# Shaping a minibinder against a bacterial Mrr domain protein

The target is a bacterial protein containing a type IV restriction endonuclease Mrr domain; the sequence here may be just one domain of it. Its site combines a largely hydrophobic set of strands with neighbouring loops and helices that carry several polar and charged side chains.

Target sequence: MGKGLEFQINQHNKRIRKELHKRLHAMDATEFEQFVGHRLLADLGFEDIEVTKRCKDGGIDVRGTLVVEEVIRIRMAVQVKKWKNNVGTETVQQVRGSLGTHEQGLIITTGDFSPRARAEAARPNAVPVALMNGEQLVAILADKQIGITRNSHDIFELVDADELADSSA

The starting binder has 66 residues and three helices: SDEREQLLRQLTVAVFESGDARQWEKFEQFGKAYSSADEDEESEELVEMGKSLLAEAEAAAAERQQ

Backbone model:
């Protein structure tokens, strides 16, 4: 395996993911909400997606149903934050307080979450709230080829000289 | 079935937090098993599959936090 080439490819891909991250930060907040709802969540299997046009910071921005194999149906209430700073505990509490019956929460941010926010989201005996930070968001976008395209090329490598000398043929 | 629903909620959180398309693919495979399972005869195997996936997804999420 060409380890020097592998390293350079990995570094290039890391730069591309970082560039995508910067572009997400630069999007208009309303445009970002539409992108998350109709590009990302739809690709992950959400149906009946509704992107609200009200206050961007006052509550749930996207609602929909995550459908897995046509029988698993999970109603999701999603708050979308285009922020560079850490999301705090108050946001997690607001999302949980805004959940309807049988809804599960998700917060997606271009930034990150404070340790206290993560602890609050995972608090025992409370409705769970999933947390997706900017790096996780970019990772899944890259894997789904949303904003990033994947190209493949053959890499030729020689076998060991011992394998060429193999007399089994 | 209440155990299955609790497991689904936990899996959903862990898969979103993994940021990893492989965990999503495994979640879809679990969904196939879930949709085709005879409720009485396969529930133990389905629960074990889900718990294994949950552990794997939580490990992936923990690595992402670095």
């Amino acid at each position: 395996m060409g380890k020097g080439l592998e390293f350079q490819i990995n570094q290039h891909n890391k730069r591309i993911r970082k560039e995508l991250h910067k572009r997400l930060h630069a999007m208009d907040a309303t445009e970002f909400e539409q992108f998350v709802g109709h590009r990302l969540l739809a690709d992950l299997g959400f149906e009946d997606i509704e992107v609200t046009k009200r206050c961007k910071d006052g509550g749930i921005d996207v609602r929909g149903t995550l459908v897995v194999e046509e029988v698993i149906r999970i109603r999701m209430a999603v708050q979308v934050k285009k922020w560079k700073n850490n999301v705090g505990t108050e946001t997690v509490q607001q999302v949980r307080g805004s959940l309807g019956t049988h809804e599960q929460g998700l917060i997606i941010t271009t930034g990150d979450f404070s340790p206290r926010a993560r602890a609050e989201a995972a608090r025992p005996n409370a409705v769970p709230v999933a947390l997706m930070n900017g790096e996780q968001l970019v990772a899944i976008l890259a894997d789904k080829q949303i904003g990033i395209t994947r190209n493949s090329h053959d890499i030729f490598e020689l076998v060991d000289a011992d394998e060429l000398a193999d007399s089994s043929a | 079935s209440d155990e299955r629903e609790q497991l689904l909620r936990q899996l959903t959180v862990a898969v979103f937090e993994s940021g990893d398309a492989r965990q999503w693919e495994k979640f879809e495979q679990f969904g196939k098993a879930y949709s085709s399972a005879d409720e009485d005869e396969e529930s133990e195997e389905l629960v074990e599959m889900g718990k294994s996936l949950l552990a794997e997804a939580e490990a992936a999420a923990a690595e992402r936090q670095q």

All structures and outcomes here are computed, with changes in binding estimated from predicted interfaces rather than measured. Each step applies one or more swaps to the current lead, the best binder so far.

## 1. A21K

With A21K, the modelled interface deteriorates. Binder Ala21, at the start of helix 2, rests against target Asp143 and makes a backbone hydrogen bond to it. Lysine might seem a natural partner for that acid, but the variant has no reliable placement on the target.

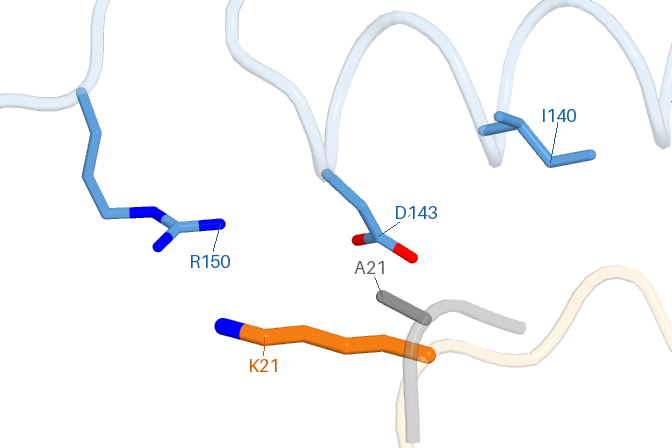
A21K near target Ile140, Asp143 and Arg150, with the old side chain gray, the new one orange and target residues blue. Each close-up shows one of several predicted models, with close polar atoms joined by dashes; the text follows the consensus of the predictions, so the two can differ.

## 2. A21P

A21P is inferior by the score. Proline lacks the backbone NH that binder Ala21 may offer to target Asp143, but the predicted complex is too uncertain to establish that as the cause. The starting design remains the current lead.

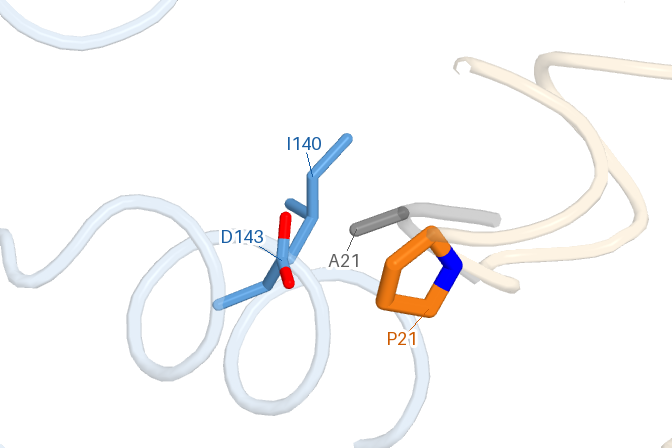
A21P beside target Ile140 and Asp143.

## 3. F16R, G19Y and S35P

Together, F16R, G19Y and S35P make the modelled interface deteriorate sharply. In the current lead, Phe16 sits among target Phe46, Leu66, Met76 and Leu106, Gly19 skims the helix bearing target Gln136, and Ser35 meets target Val71. The variant cannot be placed with confidence. A buried charge, a crowded loop or a proline within helix 2 could each be responsible.

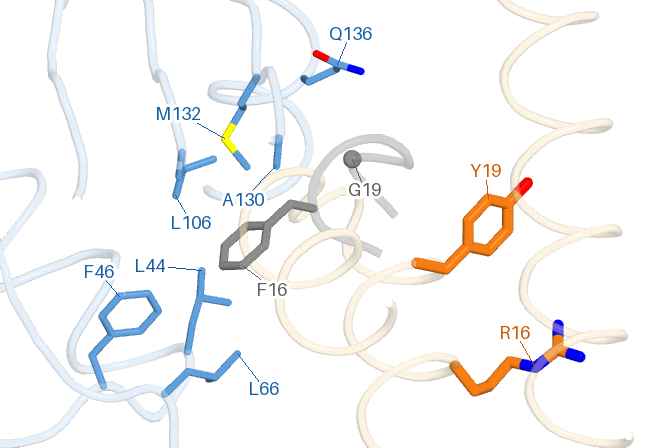
F16R and G19Y, laid onto the earlier design's pose, near target Phe46, Leu66, Leu106 and Gln136.

## 4. G19A

The modelled interface improves with G19A. Glycine in this binder loop only grazes target Gln136, Ala139, Ile140 and Asp143, whereas alanine settles against Gln136. Its methyl group plausibly fills a small gap and steadies the loop. The swap is kept, although binder Glu28 now lies near the similarly charged target Glu69.

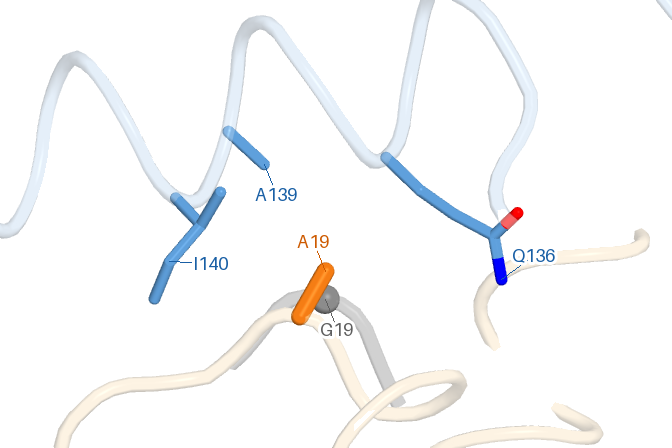
G19A with target Gln136, Ala139 and Ile140.

## 5. W24F

W24F is superior by the score and joins the current lead. On binder helix 2, tryptophan contacts target Leu44 and Leu66; phenylalanine keeps Leu44 and exchanges Leu66 for Ile140. The smaller ring may fit this hydrophobic patch more comfortably, even though binder Phe16 loses touch with target Met76.

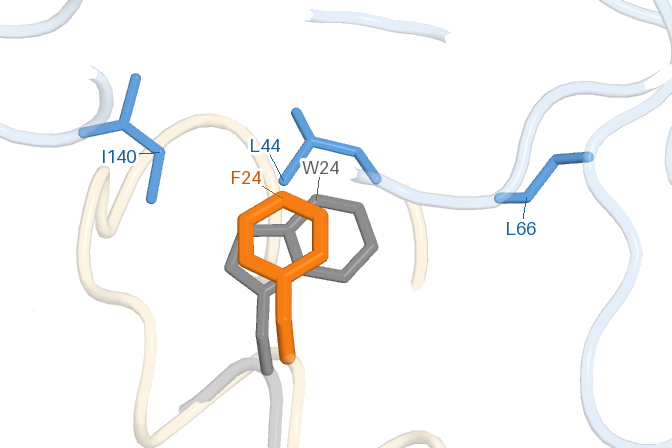
W24F among target Leu44, Leu66 and Ile140.

## 6. Q65R

Q65R leaves the modelled interface essentially unchanged. Binder Gln65, near the end of helix 3, only brushes target Arg118, and arginine puts a second positive charge beside it. Binder Phe30 also loses contact with target Ile72. The swap is not kept.

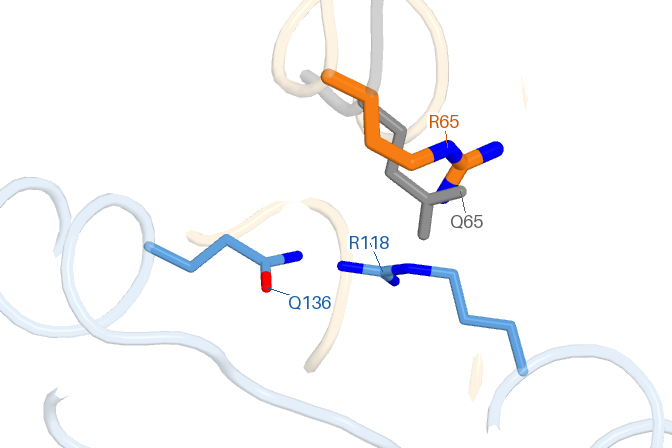
Q65R near target Arg118 and Gln136.

## 7. E17D, A19I and A21G

The combination of E17D, A19I and A21G is far inferior by the score. Binder Glu17 lies against target Ala130 and Leu131, hydrogen bonds to the Leu131 backbone, and makes a backbone hydrogen bond with Gln136. Binder Ala19 and Ala21 meet target Gln136 and Asp143, respectively. No dependable complex emerges for the variant. Aspartate may be too short, isoleucine too bulky or glycine too flexible, but their effects cannot be separated.

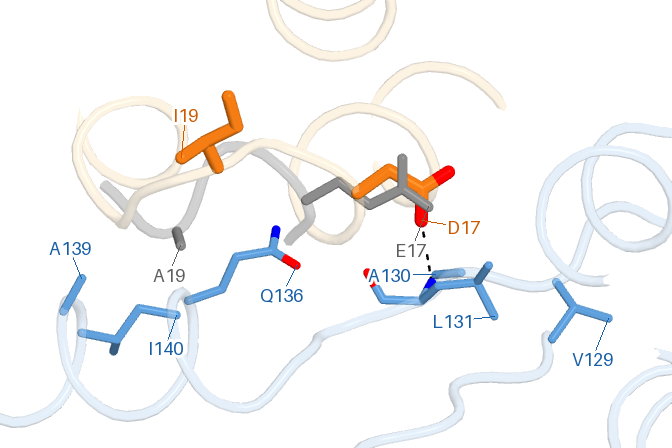
E17D and A19I near target Ala130, Leu131, Gln136 and Ile140.

## 8. Q65Y

By the score, Q65Y is level with the current lead. Where binder Gln65 hardly reaches target Arg118, tyrosine leans on it and hydrogen bonds to both Arg118 and Gln136. Such bonds may do little more than replace bonds to water, and the swap is dropped.

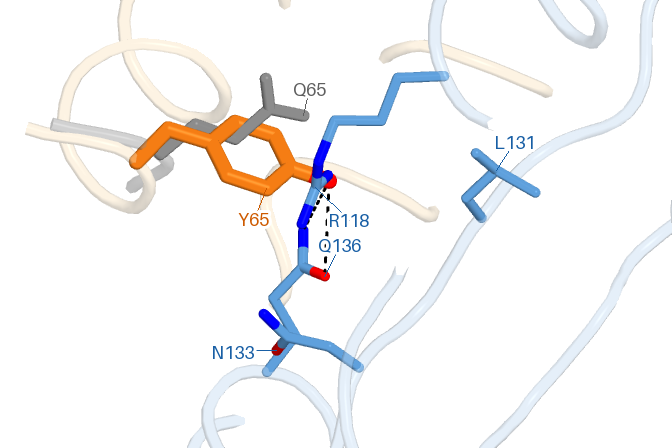
Q65Y with target Arg118, Leu131, Asn133 and Gln136.

## 9. T12E

T12E causes the modelled interface to deteriorate severely. Thr12, on binder helix 1, touches target Met76 and Gln104, while the glutamate variant has no trustworthy placement. A longer, charged side chain is probably hard to accommodate against these mostly nonpolar strands.

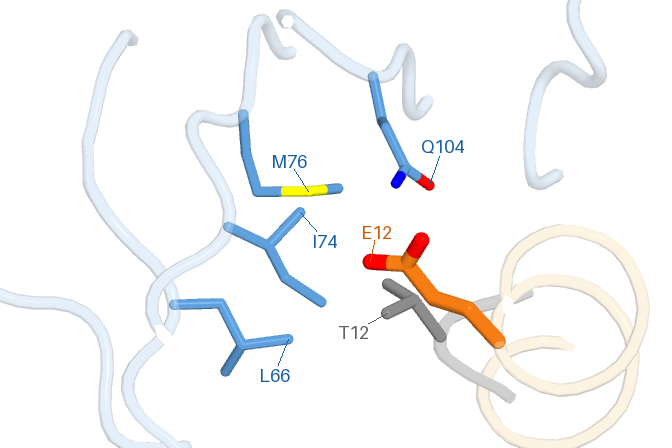
T12E among target Leu66, Ile74, Met76 and Gln104.

## 10. A19Y

A19Y is greatly inferior by the score. Binder Ala19 fits against target Gln136, but with tyrosine the prediction finds no convincing arrangement. The likely reading is that this space admits a methyl group but not an aromatic ring.

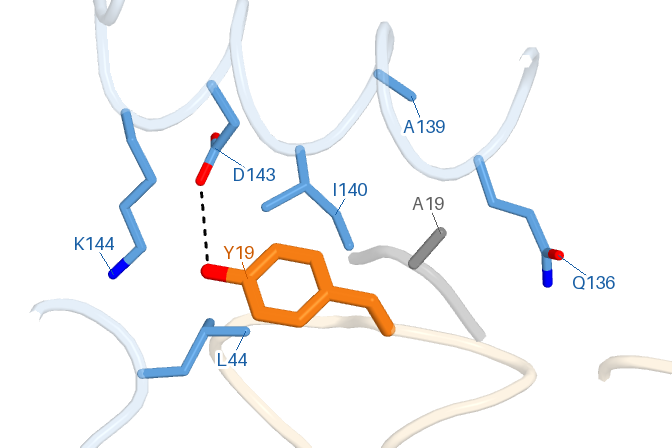
A19Y near target Gln136, Ala139, Ile140 and Asp143.

## 11. R9N, A21S and Q65L

The modelled interface holds steady under R9N, A21S and Q65L. Binder Asn9 and Ser21 preserve their predecessors' contacts and backbone hydrogen bonds with target Gln104 and Asp143, respectively, which may explain the tolerance. Binder Leu65, like glutamine, only skims target Arg118, and binder Arg64 parts from target Gln136. None of the swaps is retained.

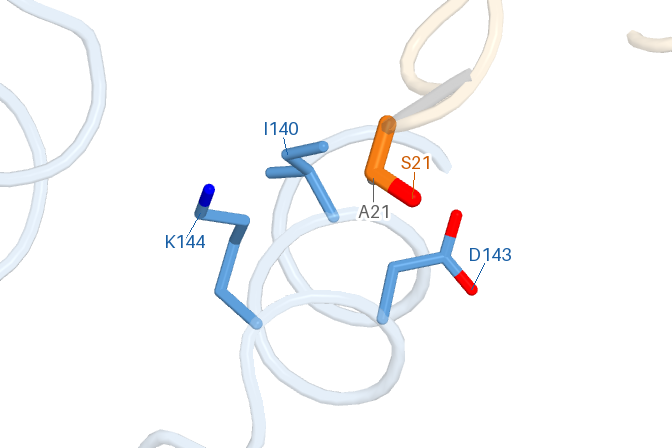
A21S beside target Ile140, Asp143 and Lys144.

## 12. D20M

With D20M, the modelled interface deteriorates greatly. Binder Asp20 sits close to target Asp143, so removing its charge looks helpful, yet the variant cannot be positioned reliably. The contacts do not explain this. Aspartate may support the binder's own loop or cap helix 2.

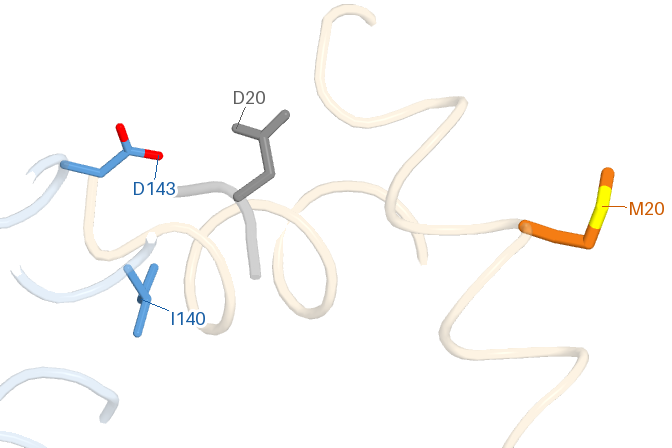
D20M, laid onto the earlier design's pose, near target Ile140 and Asp143.

## 13. E5Q, K32E and Y34M

E5Q, K32E and Y34M together make no appreciable difference to the score. Binder position 5 gives up a faint contact with target His102, and position 32 still touches target Glu69 despite the charge reversal. Binder Met34 keeps target Ile72 but loses Val71. Elsewhere, binder Phe27 replaces Phe30 against target Ile72, and binder Glu28 reaches target Val68. This region appears adaptable, and the current lead stands.

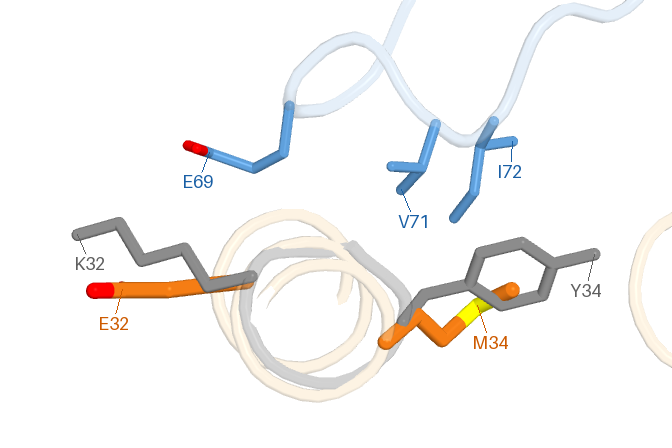
Y34M and K32E with target Glu69, Val71 and Ile72.

## 14. E5R, A19F and F24Y

The variant carrying E5R, A19F and F24Y is far inferior by the score. Beforehand, binder Glu5 grazes target His102, Ala19 meets target Gln136, and Phe24 lies on target Leu44 and Ile140; afterwards, the binding geometry is uncertain. Crowding at position 19 would agree with step 10, although the other swaps may contribute.

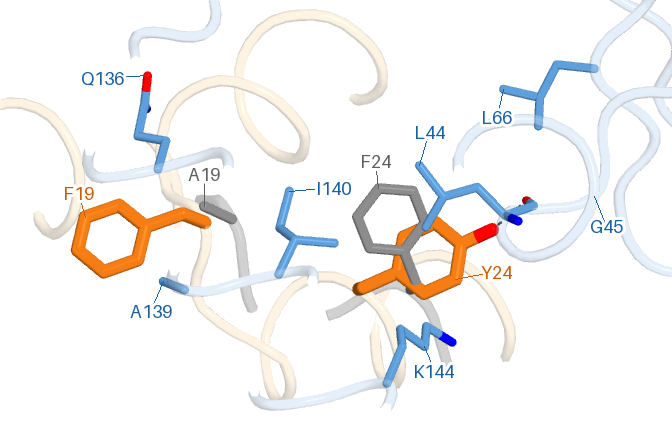
A19F and F24Y near target Leu44, Leu66, Gln136 and Ile140.

## 15. R9M

R9M scores about the same as the current lead and is set aside. On binder helix 1, methionine still touches target Gln104 and adds Pro128, but the backbone hydrogen bond to Gln104 disappears. A positive charge seems unnecessary here.

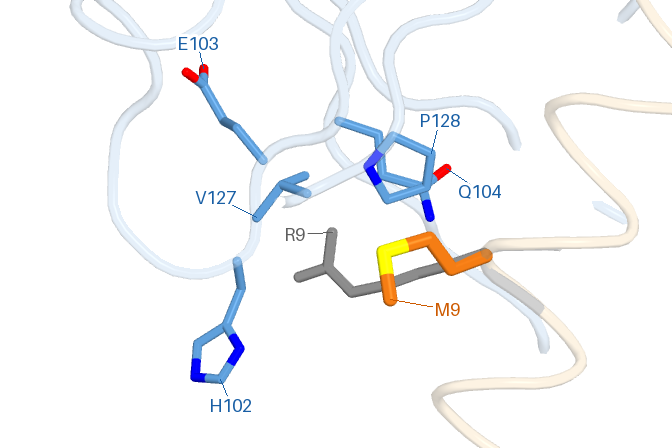
R9M near target His102, Gln104 and Pro128.

## 16. F16L, A62E and Q65R

With F16L, A62E and Q65R, the modelled interface improves, and all three are carried forward. Binder Leu16 retains target Phe46 and trades Leu66 and Leu106 for Ala130. Binder position 62 makes no lasting target contact before or after. Binder Arg65, though near the positive target Arg118, gains a backbone hydrogen bond to target Asn133 and rests on Gln136.

Binder Arg64 moves from target Gln136 to Ala139 and forms a salt bridge with Asp143. Binder Arg9 gains target Pro128, while binder Thr12 loses target Met76. Q65R alone is neutral in step 6, so the gain appears to need at least one of the other swaps, but no single swap can be credited.

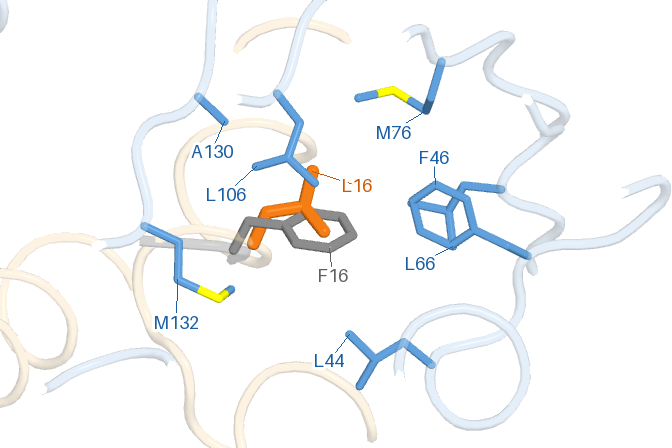
F16L among target Phe46, Leu66, Leu106 and Ala130.

## 17. A21P

On the current lead, A21P leaves the score about level and is not adopted. Binder Pro21 loses alanine's backbone hydrogen bond to target Asp143 but nestles against Ile140, Asp143 and Lys144, and binder Phe27 gains target Ile74. The same swap is inferior in step 2, so its cost seems to depend on the surrounding sequence.

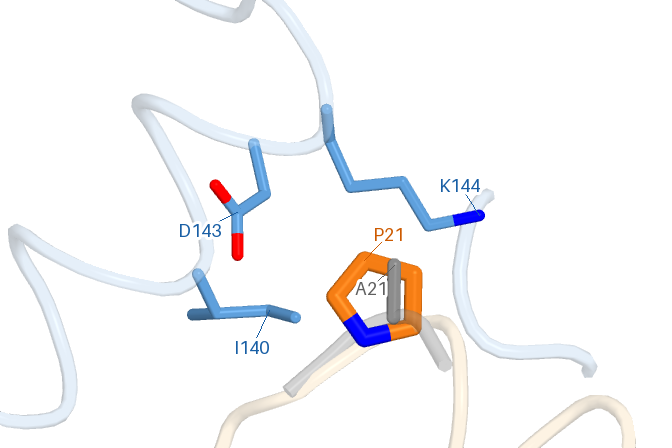
A21P with target Ile140, Asp143 and Lys144.

## 18. G31A, S36K and E39P

The modelled interface deteriorates with G31A, S36K and E39P. Binder Gly31, in helix 2, lightly brushes target Val68, Glu69, Val71 and Ile72; alanine presses on all but Val71. Binder positions 36 and 39 have no stable target contact in either design. Binder Glu28 comes to rest on target Glu69, while binder Leu16 loses target Phe46. The added methyl may nudge the binder out of position, though the other swaps could affect its fold.

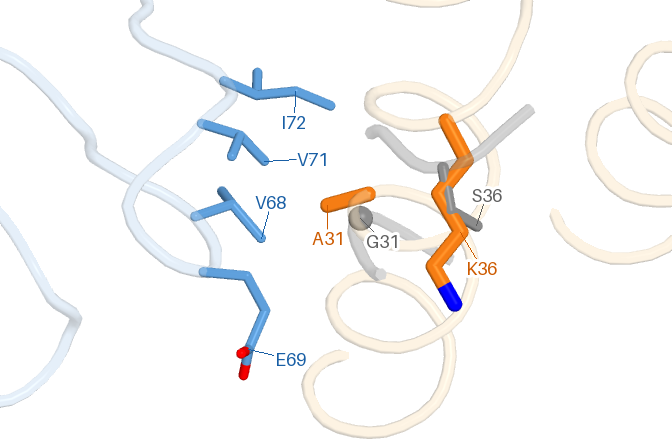
G31A and S36K with target Val68, Glu69, Val71 and Ile72.

## 19. A21P, K32R and S35G

A21P, K32R and S35G leave the modelled interface on a par with the current lead. Binder Pro21 again exchanges the hydrogen bond to target Asp143 for added contact with Ile140 and Lys144. Binder Arg32 adds a salt bridge to lysine's contact with target Glu69, which binder Glu28 now also touches. Binder Gly35 loses most of serine's contact with target Val71. Gains and losses may cancel, and the swaps are not kept.

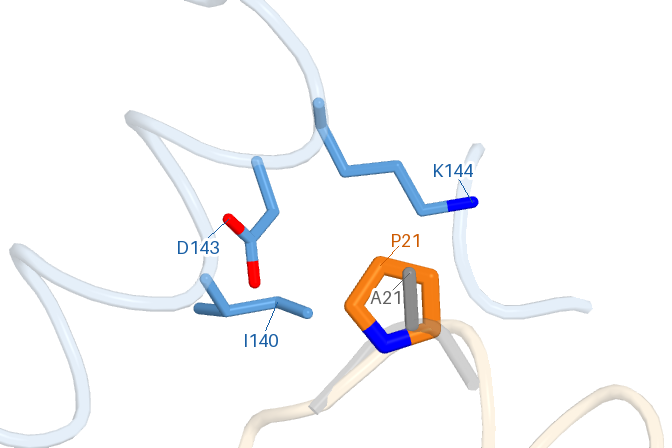
A21P alongside target Ile140, Asp143 and Lys144.

## The resulting design and what the target favors

The best design comes from step 16. It carries F16L, G19A, W24F, A62E and Q65R, is far superior to the start by the score, and has a confidently predicted interface.

Final sequence: SDEREQLLRQLTVAVLESADARQFEKFEQFGKAYSSADEDEESEELVEMGKSLLAEAEAAAEERRQ

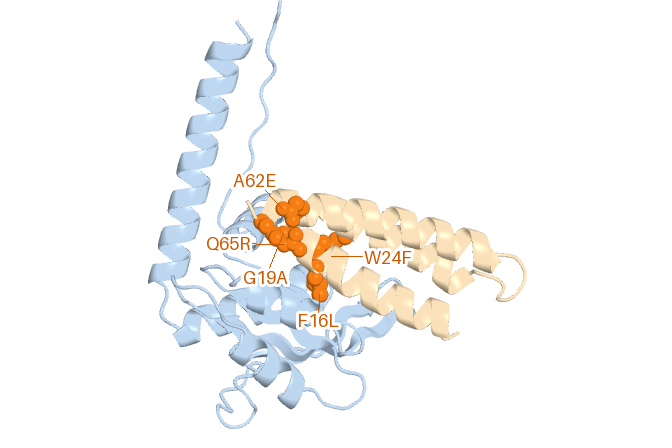
The whole final complex, with the target pale blue, the binder pale orange and side chains that differ from the start as orange spheres.

The predictions favor a hydrophobic centre of moderate bulk, with binder Leu16 against target Phe46 and Ala130, and binder Phe24 against target Leu44 and Ile140. Binder Leu8, Thr12 and Val13 extend that surface over target Ile72, Ile74 and Pro128, while binder Phe27, Phe30 and Tyr34 cover target Val68 and Ile72.

Around the binder's first loop, they favor alanine at 19 and retaining both Asp20 and Glu17, whose side chain reaches the backbone of target Leu131. Alanine is the dependable choice at 21, and glycine the cautious one at 31. Binder Arg64 pairs with target Asp143, whereas binder positions 9, 32 and 65 accept varied side chains, and extra polar contacts there do not by themselves raise predicted affinity.

The predictions argue against bulky side chains at binder position 19, glutamate at 12, methionine at 20 and lysine at 21. Arginine at 16 and proline at 35 are also suspect, although they are tested only in combination.